Substitutions in a nanobody directed at a bacterial antitoxin domain

The target was an antitoxin Xre/MbcA/ParS-like toxin-binding domain-containing protein from Gammaproteobacteria, and the binder was a 114-residue nanobody. Nothing here was measured; every structure and every outcome is a prediction. Residues are numbered sequentially along each chain, not by an antibody scheme.

Target sequence: MTQKMNLEDRIALTRAIVGLLDSWGLGAAEQIALLALPEGTRPGAVRQYRQSTPFPESAQLMERIEHLIGIADALRTSYPHNAHMGNIWMNRVNHRFDNRTPLRAMLEDGLGGIIAVRTHLDCAYDWHISGSGAKPG

Starting design: DVQLQESGGGLVQAGGSLRLSCAASGSISSFHVMGWWRQAPGKEREFVARIDSNGDTELADSVKGRFTISIDSAENTLALQMNRLKPEDTAVYYCFALRRRLYWGQGTQVTVSS

The starting nanobody lay against a largely helical surface. Its framework residues W37, F47 and W104, with L98 and L102 of CDR3 and V33 of CDR1, covered a mostly nonpolar strip formed by target I11, A12, L13, R15, A16 and L20. Around this strip, binder R45, E58 and R100 made salt bridges to target E8, R15 and D73, respectively. CDR1 also reached target A72, D73 and R76, while CDR2 met target S23. All substitutions were in the nanobody, and each design was compared with the current lead, the best design up to that point.

1. S29K changed a CDR1 serine whose backbone formed a hydrogen bond to target R76. The substitution was predicted to be neutral and was not kept. Lysine made the same bond, probably because a backbone contact depends little on the side chain.

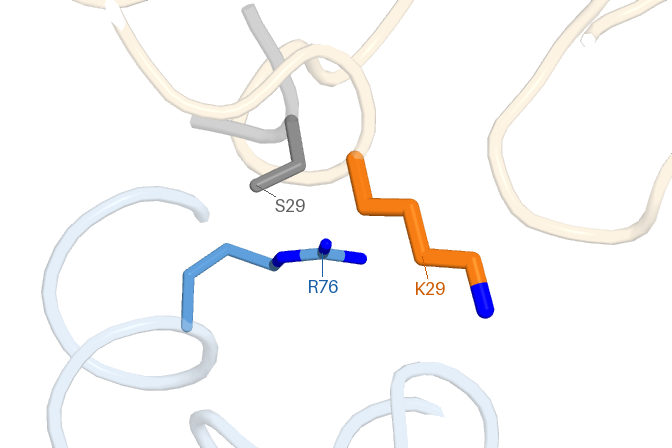
S29K is shown near target R76, with the old side chain in gray, the new one in orange and the target residue in blue. Dashes in these pictures mark polar contacts in a single prediction; the text goes by what most predictions agree on, which may be fewer bonds.

2. F96P replaced a phenylalanine at the base of CDR3 that only grazed target A16. The design ranked far higher and became the current lead. Proline made no consistent target contact, but binder V33 now rested against target G19, while binder E44 came near the like-charged target E8. The benefit may have been indirect, with the smaller, more rigid residue changing how the loops settled.

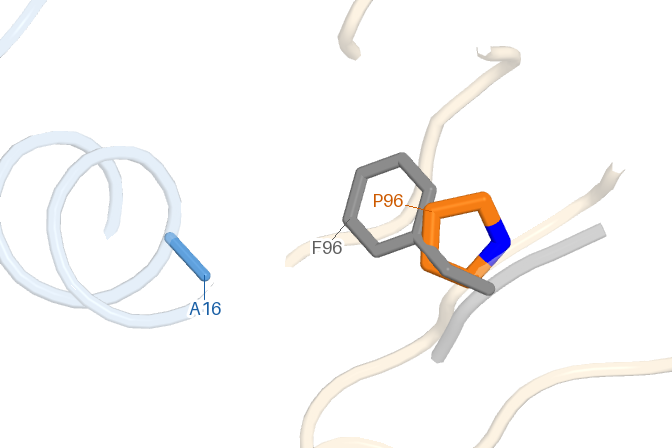
F96P is shown beside target A16.

3. R50I altered a CDR2 arginine that lay against target G19 and formed a salt bridge with target D22. The result was expected to be a much weaker binder and was dropped. It could not be placed reliably on the target, so its contacts were unknown. A branched, wholly nonpolar side chain may suit this spot beside an aspartate poorly.

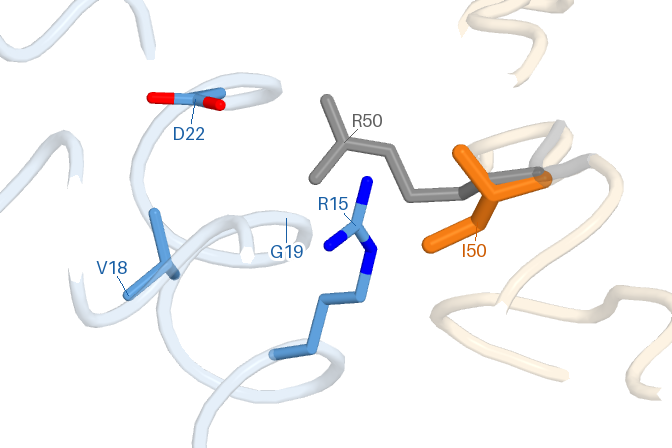
R50I is overlaid on the earlier design's pose, near target R15, V18, G19 and D22.

4. L98F+R99D changed two CDR3 residues: L98 sat against target A16, and R99 brushed target I69 and D73. The pair was predicted to be strongly deleterious and was set aside. No dependable binding geometry emerged. Phenylalanine might have crowded the helix and aspartate might have repelled D73, but their effects could not be separated.

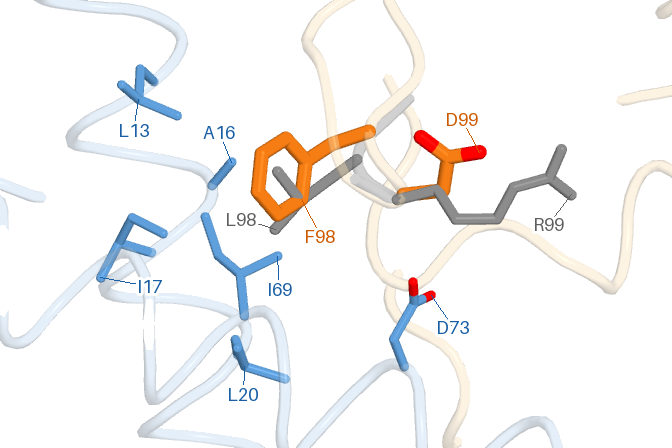
L98F+R99D is shown with target L13, A16, I17, L20, I69 and D73.

5. R50K+L102H replaced the arginine contacting target G19 and D22, along with the CDR3 leucine covering target A12 and L13. This design fell far below the current lead in the ranking. Its position on the target was uncertain. Lysine preserved the charge but shortened the reach, and histidine brought polarity to a nonpolar patch; either could have contributed.

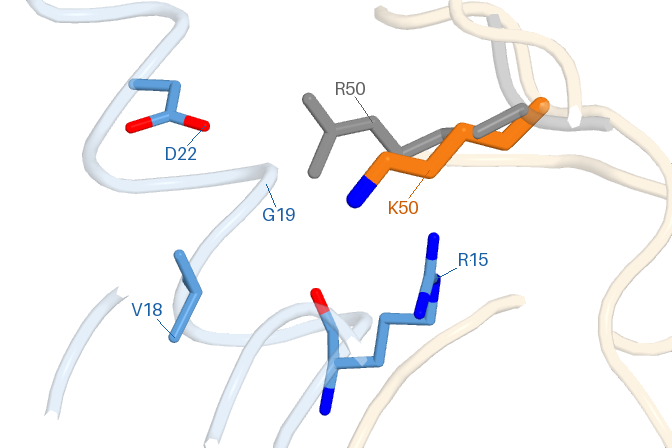
R50K is superimposed on the earlier design's pose, beside target R15, V18, G19 and D22.

6. R99G+R100Y exchanged two CDR3 arginines, each then in only light contact with target I69 and D73. The design underperformed in silico and was not kept. The new residues skimmed the same partners, so contacts did not explain the result. Less positive charge near D73 or a more flexible loop were possible causes.

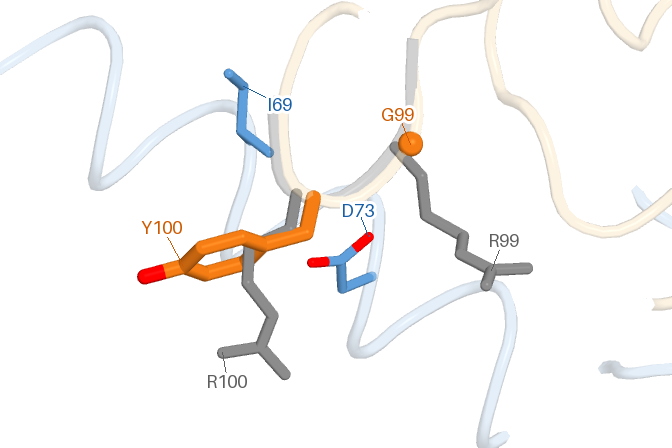
R99G+R100Y is shown next to target I69 and D73.

7. H32N changed a CDR1 histidine that nestled against target A72, D73 and R76 and hydrogen-bonded to D73. The substitution was predicted to destabilize the complex greatly, and histidine stayed. Asparagine lost those contacts and lay against target L20 instead, while binder R50 came close to the target's own R50, another positive charge. The histidine ring probably filled this site in a way the smaller amide could not.

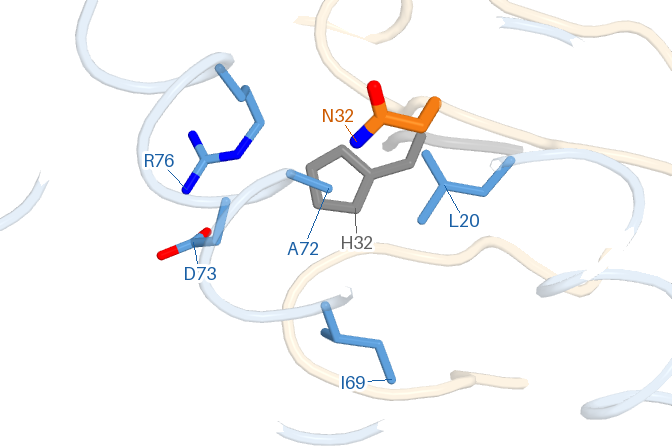
H32N appears among target L20, I69, A72, D73 and R76.

8. S29Y put an aromatic ring at the CDR1 position whose backbone bonded to target R76. The ranking was essentially unchanged, so serine remained. The bond persisted, as it had with lysine, again suggesting that this side chain mattered little.

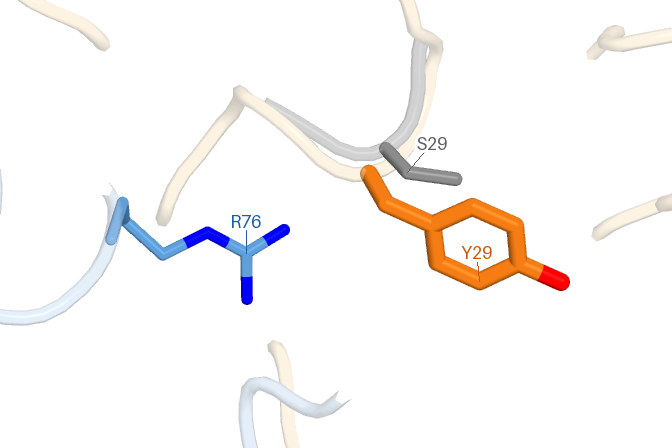
S29Y is shown beside target R76.

9. N54T replaced a CDR2 asparagine that hydrogen-bonded to target H84, N87 and the backbone of S23, and also leaned on H84. A weaker binder was expected, and the current lead stood. Threonine retained only a glancing contact with N87, perhaps because it was too short to span the site.

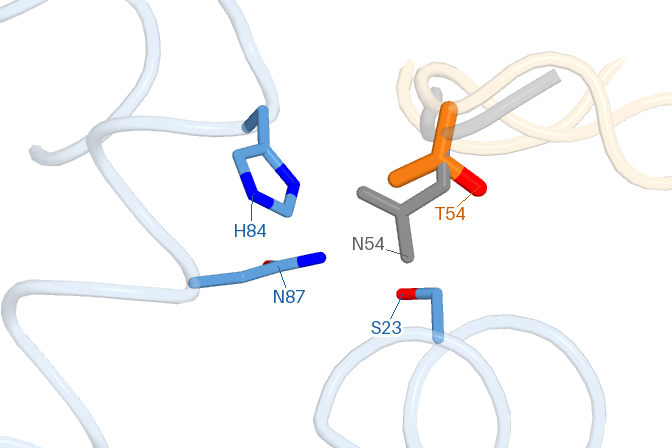
N54T is shown with target S23, H84 and N87.

10. S30R+N54L changed a CDR1 serine that grazed target R76, together with the asparagine bonded to target S23, H84 and N87. The combination outperformed the current lead in silico and replaced it. R30 formed a salt bridge with target D73 and a hydrogen bond to target T77, while L54 fitted against target S23, A83 and H84. Binder R99 also gained a salt bridge to D73, and H32 lost its hydrogen bond there. Binder E44 was no longer close to target E8, although the two chains' R50 residues drew together. Both charge pairing and nonpolar packing could have helped, and neither substitution was tested alone.

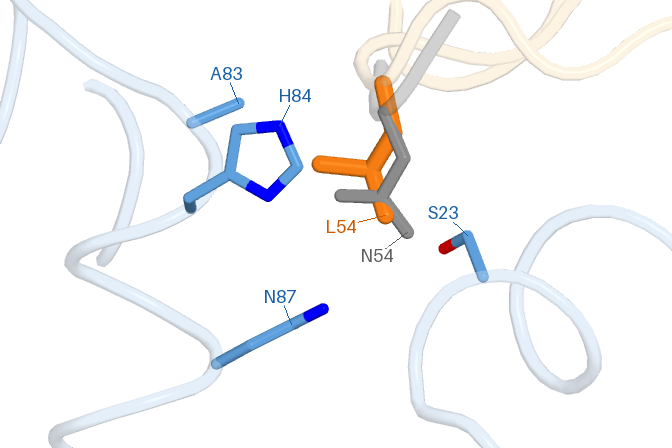
N54L is shown among target S23, A83, H84 and N87.

11. L102Y enlarged the CDR3 residue resting on target A12 and L13. This was predicted to be highly deleterious, and leucine was retained. No trustworthy model of the complex resulted. The patch probably had too little room for a large, partly polar ring, a reading also compatible with the earlier design containing L102H.

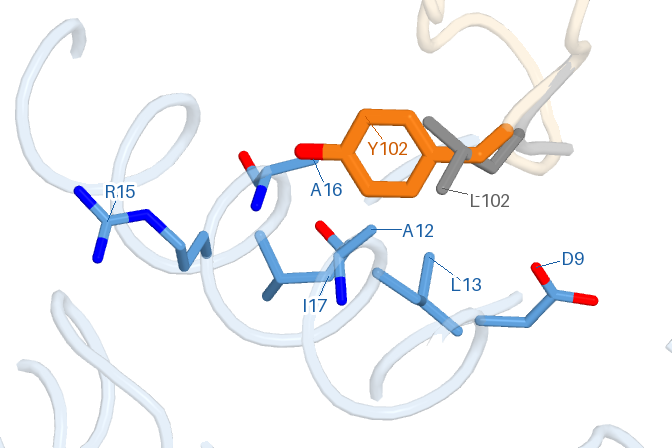
L102Y is overlaid on the earlier design's pose, with target residues including A12, L13 and A16.

12. L54T+R99Y replaced the leucine contacting target S23, A83 and H84 and an arginine paired with target D73. The design ranked far lower and was discarded. T54 kept only the H84 contact, Y99 merely brushed target I69 and D73, and binder R30 lost its hydrogen bond to target T77. Reduced packing and the missing salt bridge may both have counted.

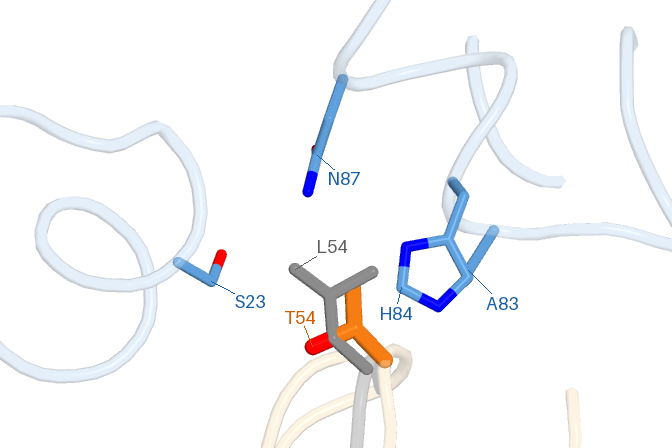
L54T is shown near target S23, A83, H84 and N87.

13. R100E+R101N changed two CDR3 arginines: R100 then formed a salt bridge with target D73, whereas R101 had no lasting target contact. Binding was predicted to be much weaker, so both arginines stayed. The variant's placement was unresolved. A negative charge near D73 was a plausible cause, though an effect of R101N could not be excluded.

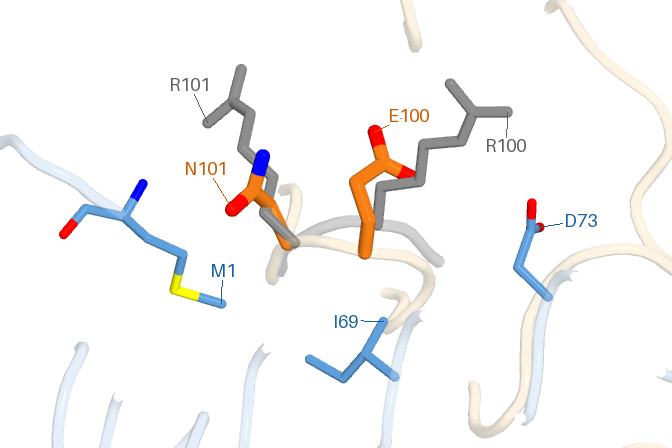
R100E+R101N is superimposed on the earlier design's pose, with target M1, I69 and D73.

14. R50H replaced the CDR2 arginine that contacted target G19, paired with target D22 and lay near target R50. The substitution was predicted to be beneficial, giving a new current lead. Histidine touched target R15 and G19 only lightly, and both the salt bridge and the like-charge approach disappeared. Relief of repulsion may have outweighed the lost bridge. Isoleucine had also removed the charge yet ranked far lower, so histidine's shape or polarity, or the intervening S30R+N54L, presumably mattered too.

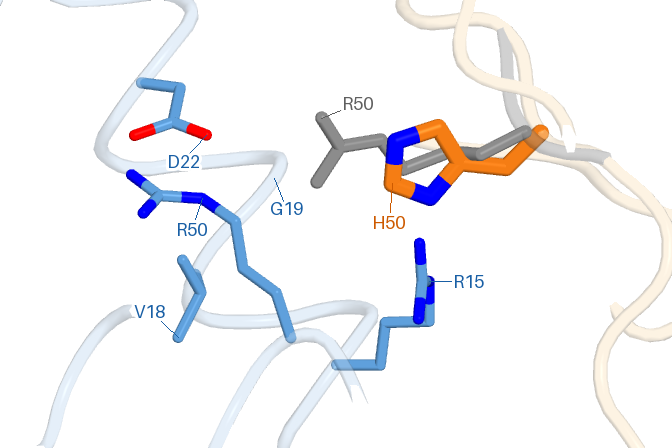
Binder R50H is shown with target R15, V18, G19, D22 and R50.

15. D52S+L102I changed a CDR2 aspartate lying against target S23 and the leucine over target A12 and L13. The design ranked lower and was not carried forward. S52 scarcely reached S23, while I102 kept both partners. Binder V33 shifted from target G19 to A16, and binder H32 lost its packing against target R76. The nanobody may have been seated less well, through either substitution or both.

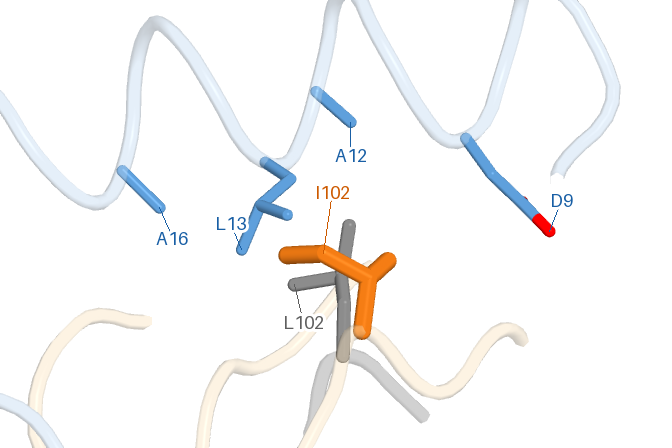
L102I is shown beside target D9, A12, L13 and A16.

The best design overall was design 14, which carried S30R+R50H+N54L+F96P. It ranked far higher than the starting nanobody, and its interface was predicted with confidence.

Final design: DVQLQESGGGLVQAGGSLRLSCAASGSISRFHVMGWWRQAPGKEREFVAHIDSLGDTELADSVKGRFTISIDSAENTLALQMNRLKPEDTAVYYCPALRRRLYWGQGTQVTVSS

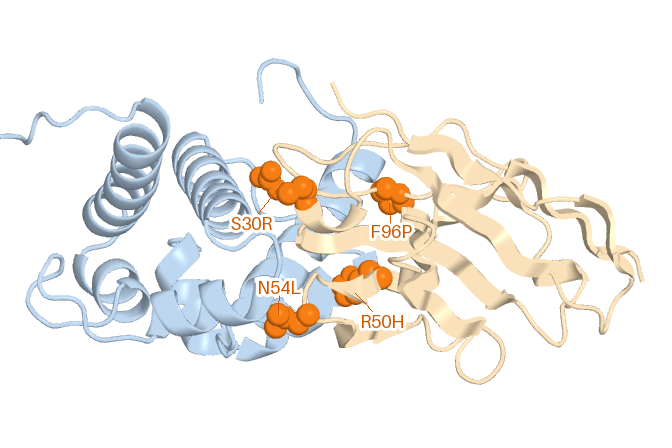
The whole final complex is shown with the target in pale blue, the binder in pale orange and the side chains that differ from the start as orange spheres.

On this target, the predictions favored a nonpolar core with complementary charges around it. Binder V33, W37, F47, L98, L102 and W104 covered the helix from target I11 to L20, and binder E58 paired with target R15. Of these, only L98 and L102 were varied, and every design that replaced either leucine ranked lower. Near target D73, the preferred arrangement was a histidine at binder position 32 with arginines at 30, 99 and 100, although the evidence for the arginines came from paired substitutions. Proline at 96 and histidine at 50 were each predicted to help despite little direct contact, leucine at 54 was favored alongside R30, and position 29 tolerated quite different side chains. The predictions argued against asparagine at 32, isoleucine at 50, threonine at 54 and tyrosine at 102, and more tentatively against a ring at 98 or acidic residues facing target D73.